The starting design is a nanobody that uses all three CDR loops to sit against a helix and the neighboring strands of its target, an HMA domain-containing protein from Sporocytophaga.

Target sequence: METLQFKTNIKCGACVEKAGKALDEASEIKEWNVDINSNDKILTVKGDNISQEVVQKTLDKAGYKIVS

Starting nanobody: QVQLVESGGGSVQAGGSLRLSCAASGQTSSLRDLGWFRQAPGKEREGVAALAAYNGKTYYADSVKGRFTVSLDNAKNTVYLQMNSLKPEDTALYYCAASEFYSPEPLRPETMAYWGQGTQVTVSA

Predicted starting complex, target first:
Amino acid sequence: METLQFKTNIKCGACVEKAGKALDEASEIKEWNVDINSNDKILTVKGDNISQEVVQKTLDKAGYKIVS
Amino acid sequence: QVQLVESGGGSVQAGGSLRLSCAASGQTSSLRDLGWFRQAPGKEREGVAALAAYNGKTYYADSVKGRFTVSLDNAKNTVYLQMNSLKPEDTALYYCAASEFYSPEPLRPETMAYWGQGTQVTVSA
Repeated sequence: METLQFKTNIKCGACVEKAGKALDEASEIKEWNVDINSNDKILTVKGDNISQEVVQKTLDKAGYKIVS
Repeated sequence: QVQLVESGGGSVQAGGSLRLSCAASGQTSSLRDLGWFRQAPGKEREGVAALAAYNGKTYYADSVKGRFTVSLDNAKNTVYLQMNSLKPEDTALYYCAASEFYSPEPLRPETMAYWGQGTQVTVSA
């Protein structure tokens, strides 16, 4: 079980709903949280065999991105 | 930190109803998955019902579907479990639980970080 964190463009509650549906459906991602009240909108993901590529593909399905 | 306090347990006859309440206090804005678990003597703790705060999705154990309803009152930071058509096999210590993360399987006890002390539900034949 690895934990990764990414800055994202997930800014609001409706954004969390769209991104969350995709995150819930990704088999590699076992747990997730996004803090939209923070400046960086940090997405934390936990899972096995997760990588930036897996997370980026998952967010792309919902129309969101990892920001540098 | 978060504290969870259950109430509403008691004794009822089979077919009866009870409503459990779980009041959350402390840093409650960090809570994501909220749920109810139960443990009968000699058995492992099992998930009963859970709710994801971001979209309101509910999860139920097959044994309680159609009889139990989980709900959240955000204004009161309180999670409810409405238990209808109770059976003797529902007899257990019922726990409120919460996590700072969302999981696709929130009925698994290992997903939860905060636990209440439990409220006893006893259903007699």

Numbering runs sequentially along each chain, not by an antibody scheme. The structures and effects described here come from a structural model, so they are plausible predictions that no experiment has checked.

In CDR1, the binder's R32 rests against the target's N33 and hydrogen-bonds to it. In CDR2, Y54 lies against the target's V16, E17, G20 and W32, with hydrogen bonds to D24 and the G20 backbone. In CDR3, F101 covers the target's strand residues E31, W32, N33, T44 and K46, while Y102 leans on W32 and pairs with it backbone to backbone. Each variant makes one substitution in the incumbent, the best design up to that point.

What happens when A53K puts a lysine into the binder's CDR2?

The calculation favors it, and this variant becomes the incumbent. Neither alanine nor lysine keeps a consistent contact with the target, so the contacts do not explain the gain. An indirect effect on the loop's shape or charge is possible.

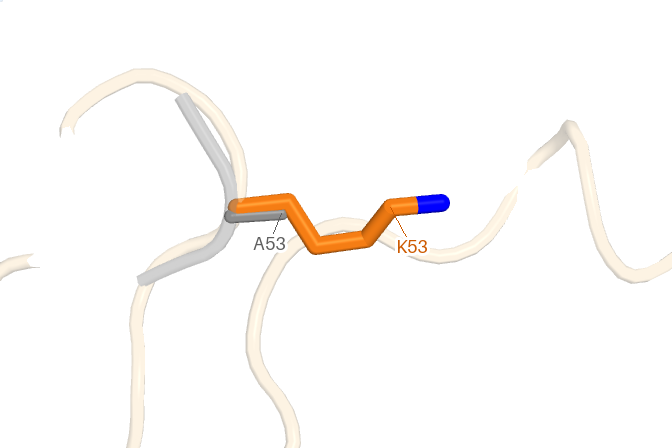
A53K, with the old side chain in gray and the new one in orange; target residues, blue in these close-ups, are too distant to be drawn here. These views use one predicted model apiece and draw its polar contacts as dashes; a bond that most other predictions lack is treated as absent in the text.

How does Y102F, which removes a hydroxyl from CDR3, fare?

It is disfavored. Phenylalanine keeps both the packing and the backbone hydrogen bond with the target's W32, although the binder's Y54 loses its bond to the target's G20 backbone. The hydroxyl may help position the loops, but the contacts at position 102 show no cause.

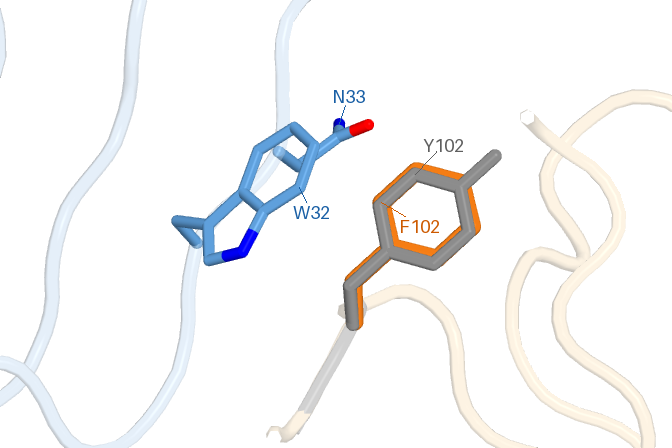
Y102F beside the target's W32 and N33.

What comes of enlarging a CDR3 ring with F101W?

The calculation strongly disfavors the change. Tryptophan touches the same five target residues as phenylalanine, and the backbone of the binder's E100 even gains a hydrogen bond to the target's N33. The contacts leave the loss unexplained, though the bulkier ring may fit this strand surface less well.

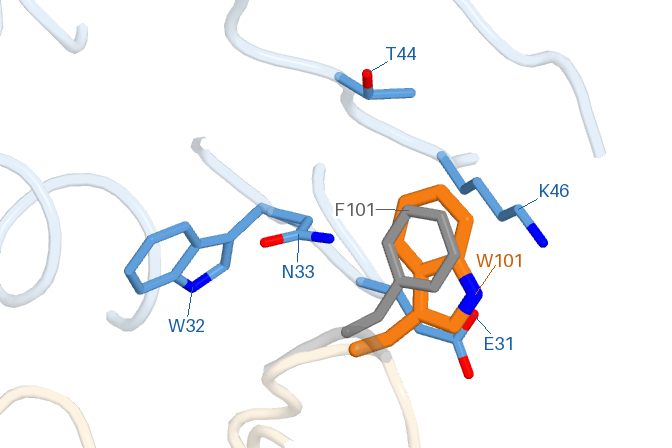
F101W with the target's E31, W32, N33, T44 and K46.

What does N55K do in CDR2?

This variant is heavily disfavored. Asparagine only grazes the target's E17, whereas lysine lies against it, and the binder's Y54 loses its hydrogen bond to the target's G20 backbone. Lysine beside glutamate looks attractive, but no salt bridge appears, and the longer chain may disturb how CDR2 meets the helix.

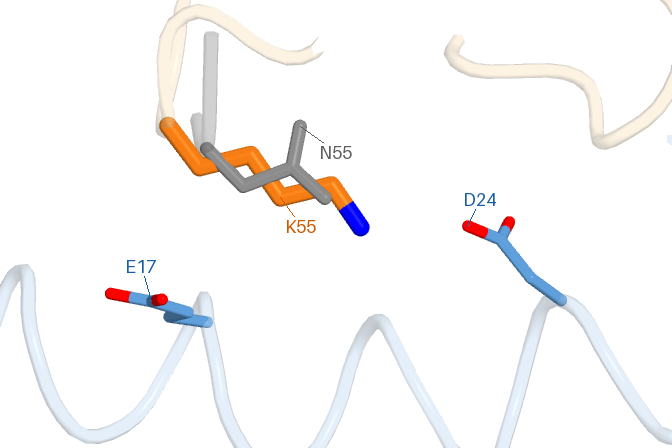
N55K near the target's E17 and D24.

How does the calculation treat T111V in CDR3?

It is about indifferent, and the incumbent stays. Valine resembles threonine in shape, with a methyl in place of the hydroxyl, and both merely brush the target's E31. The hydroxyl seems to contribute little.

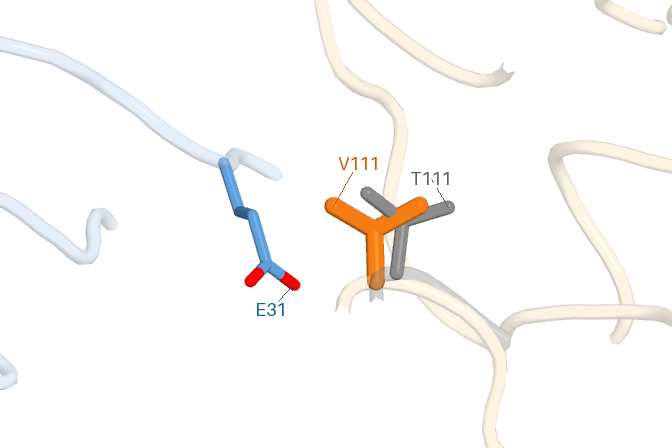
T111V next to the target's E31.

What if F101E places an acid in CDR3?

The substitution is strongly disfavored. Where phenylalanine spans five target residues, the glutamate variant cannot be placed on the target with confidence. A likely reason is the loss of the broad, nonpolar ring, perhaps compounded by a negative charge near the target's E31.

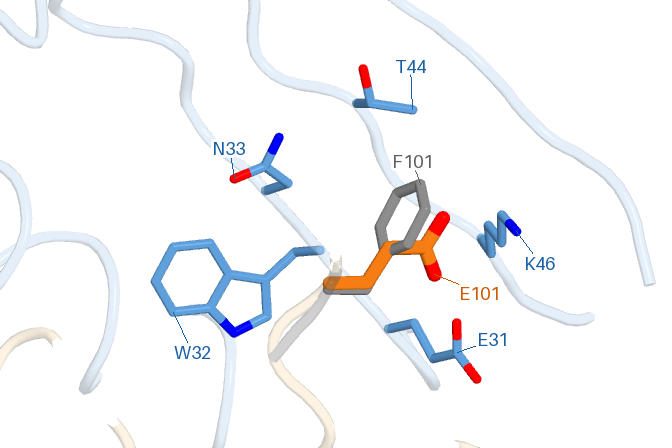
F101E laid onto the incumbent's pose, with the target's E31, W32, N33, T44 and K46.

How does leucine compare with tyrosine in the CDR3 substitution Y102L?

The calculation disfavors it by a wide margin. Tyrosine lies against the target's W32 and bonds to its backbone, but with leucine the model finds no reliable arrangement of the complex. Since phenylalanine costs less, a flat aromatic ring probably supports this contact better than a branched aliphatic chain.

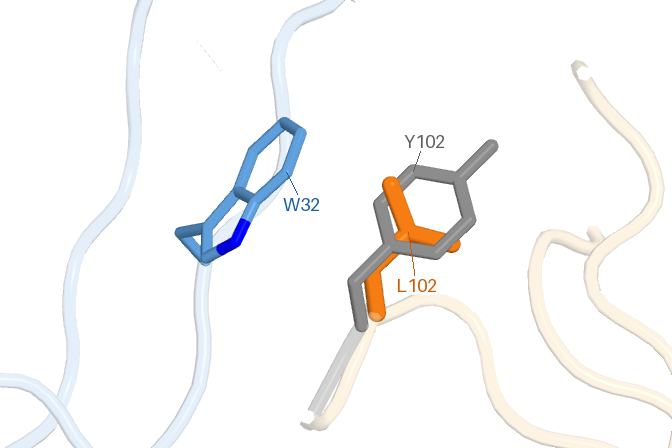
Y102L beside the target's W32.

What follows from R32K, an exchange of basic residues in the binder's CDR1?

The variant is disfavored. Lysine still rests on the target's N33 but lacks arginine's hydrogen bond to it, and a new bond from the binder's E100 backbone to N33 does not make up the difference. Arginine's flat guanidinium group, with its several donors, appears to supply something that charge alone does not.

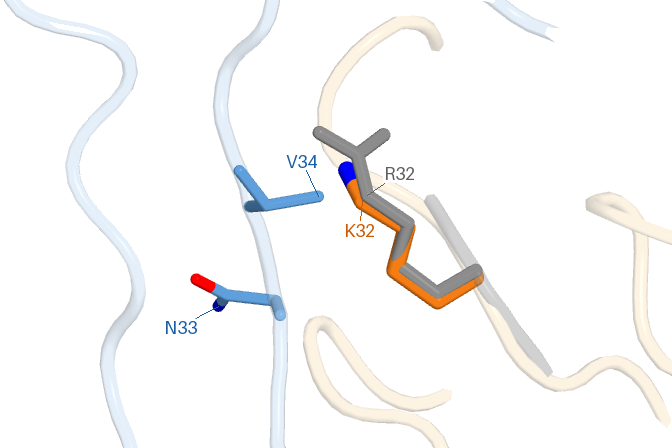
The binder's R32K with the target's N33 and V34.

What is the effect of Y54H in CDR2?

Histidine is strongly disfavored. It retains contact with the target's V16 and W32, but gives up tyrosine's packing against E17 and G20 and both of its hydrogen bonds. The smaller, more polar ring seems to cover the helix poorly.

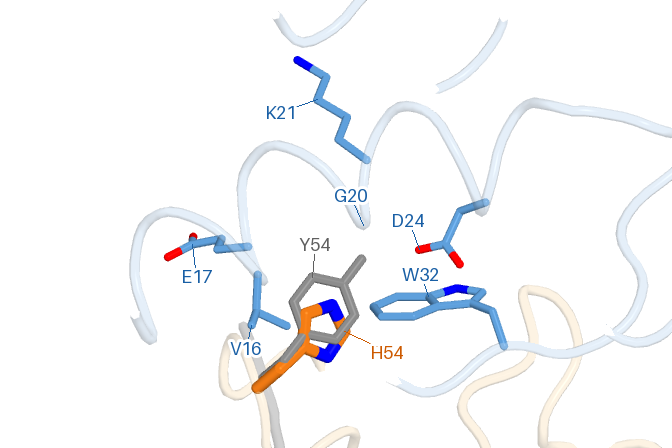
Y54H among the target's V16, E17, G20, K21, D24 and W32.

And what about Y54F at the same position?

The calculation sees little difference, so tyrosine stays. Phenylalanine makes neither hydrogen bond, yet still lies against the target's V16, E17, G20 and W32. Read alongside histidine, this suggests that the six-membered ring matters most, perhaps because G20 has no side chain and leaves room for it. It also means the lost G20 bond is unlikely by itself to explain Y102F or N55K.

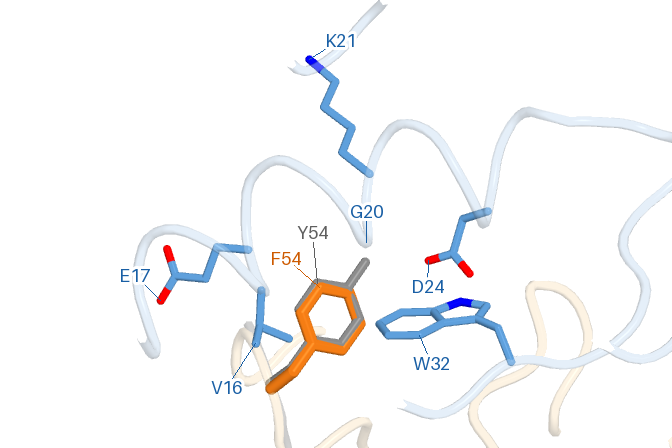
Y54F among the target's V16, E17, G20, K21, D24 and W32.

How does the neutral amide of F101N do in CDR3?

It is sharply disfavored. Phenylalanine's contacts across the target's strands give way to an uncertain placement of the whole binder. Asparagine carries no charge, so the missing ring is a better common explanation for this result and F101E than repulsion is.

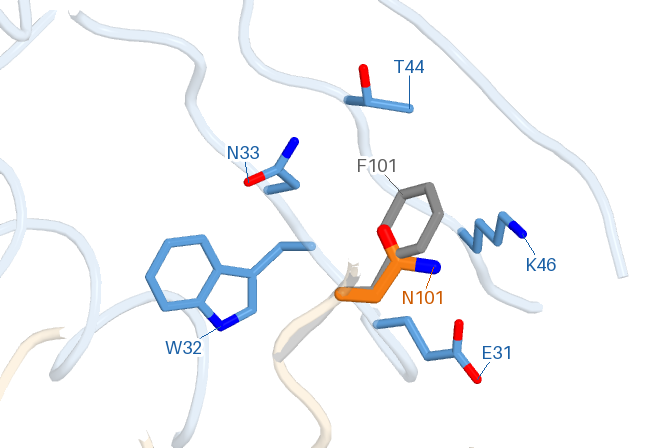
F101N laid onto the incumbent's pose, with the target's E31, W32, N33, T44 and K46.

What does A113G change in CDR3?

The variant is neither favored nor disfavored, and the incumbent is kept. Neither residue makes a lasting contact with the target, and losing the methyl group has no evident consequence.

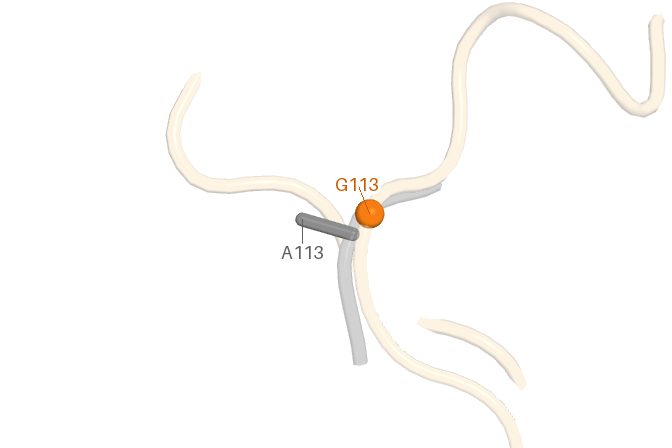
A113G, with no target residue near enough to be drawn.

What happens when R32E reverses a charge in the binder's CDR1?

The calculation strongly disfavors it. Arginine packs and hydrogen-bonds with the target's N33, whereas glutamate leaves the model unsure where the binder sits. Glutamate is shorter, cannot donate that bond and brings negative charge toward a surface with several acids, any of which could make it costlier than lysine.

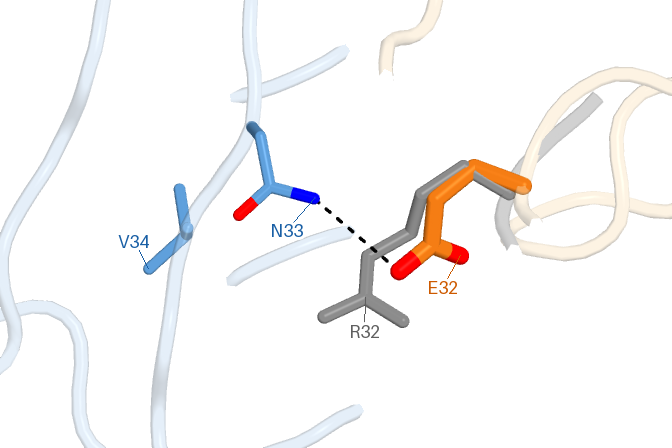
The binder's R32E with the target's N33 and V34.

How is a positive charge received in CDR3 with F101K?

It is heavily disfavored. Lysine could in principle pair with the target's E31, but no dependable complex emerges to replace the phenylalanine's five-residue footprint. Acidic, neutral polar and basic replacements all fare badly, as does tryptophan, which points to a need for a nonpolar ring of phenylalanine's size.

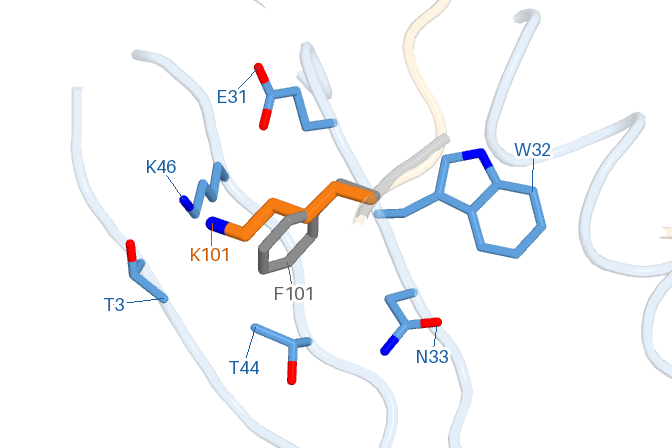
F101K laid onto the incumbent's pose, with the target's T3, E31, W32, N33, T44 and K46.

What results from replacing a CDR3 proline in P104K?

The calculation favors this variant, which takes over as the incumbent. Proline only skims the target's D24, I29 and K30. Lysine lies against D24, hydrogen-bonds to the backbones of D24, A26 and I29, and makes a backbone-to-backbone bond with K30. The binder's R32 also gains a bond to the target's V34 backbone.

Two features probably help. Lysine's ammonium group suits the exposed carbonyl oxygens where the target's helix ends and turns into a loop, and its backbone has the amide hydrogen that proline lacks.

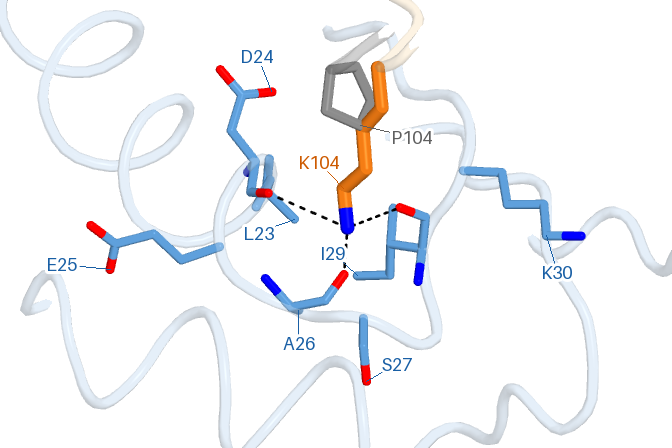
P104K with the target's L23, D24, E25, A26, S27, I29 and K30.

With K104 in place, how does the neighboring S103H fare?

It is disfavored by the calculation. Serine lightly touches the target's K30 and E31, while histidine presses against E31. The added contact does not account for the loss, but the ring may crowd a stretch of CDR3 whose flanking residues both bond to the target's backbone.

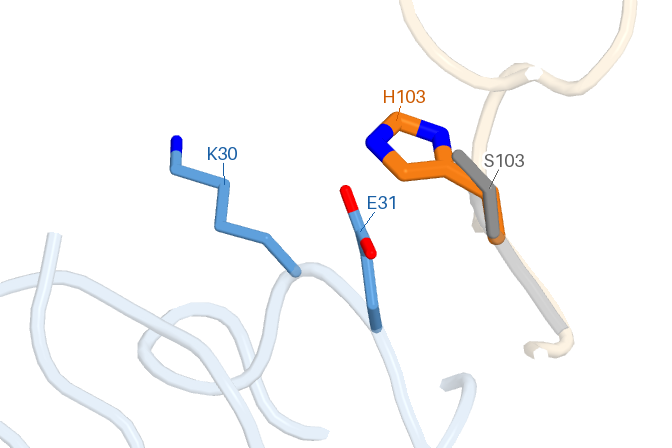
S103H beside the target's K30 and E31.

What does T111S do in CDR3?

The outcome is essentially unchanged, and threonine is retained. Serine, like threonine, scarcely reaches the target's E31, and the binder's K104 picks up packing against the target's K30 without a clear benefit. Together with T111V, this suggests that neither the methyl nor the hydroxyl is important here.

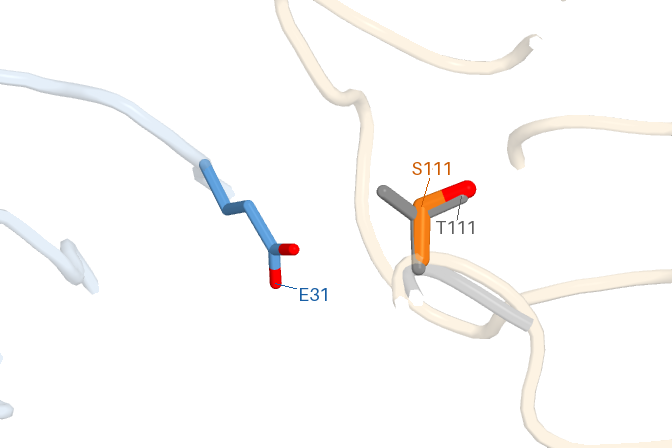
T111S next to the target's E31.

The best design overall carries A53K and P104K. The calculation strongly favors it over the start, and its interface is predicted with confidence.

Final nanobody: QVQLVESGGGSVQAGGSLRLSCAASGQTSSLRDLGWFRQAPGKEREGVAALAKYNGKTYYADSVKGRFTVSLDNAKNTVYLQMNSLKPEDTALYYCAASEFYSKEPLRPETMAYWGQGTQVTVSA

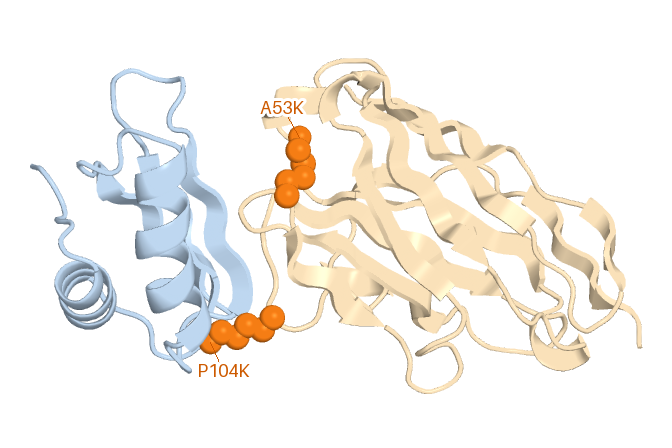
The whole final complex, with the target in pale blue, the binder in pale orange and the side chains that differ from the start as orange spheres.

Against this target, the predictions favor three aromatic binder residues gathered around the target's W32. Position 101 calls for phenylalanine across the strands, position 102 prefers tyrosine, and position 54 takes tyrosine or phenylalanine against the helix. Two basic residues complete the interface: arginine at binder position 32 bonds to the target's N33 and V34, and lysine at 104 reaches the backbone at the end of the helix. Lysine at 53 is also favored, for no visible reason, while 111 and 113 tolerate the small changes tried.

The predictions argue against polar, charged or larger residues at 101, leucine and to a lesser degree phenylalanine at 102, histidine at 54 or 103, and lysine at 55. At binder position 32, lysine is a step down and glutamate a much larger one. Additional contact, or an opposite charge nearby, is not enough by itself to improve predicted binding.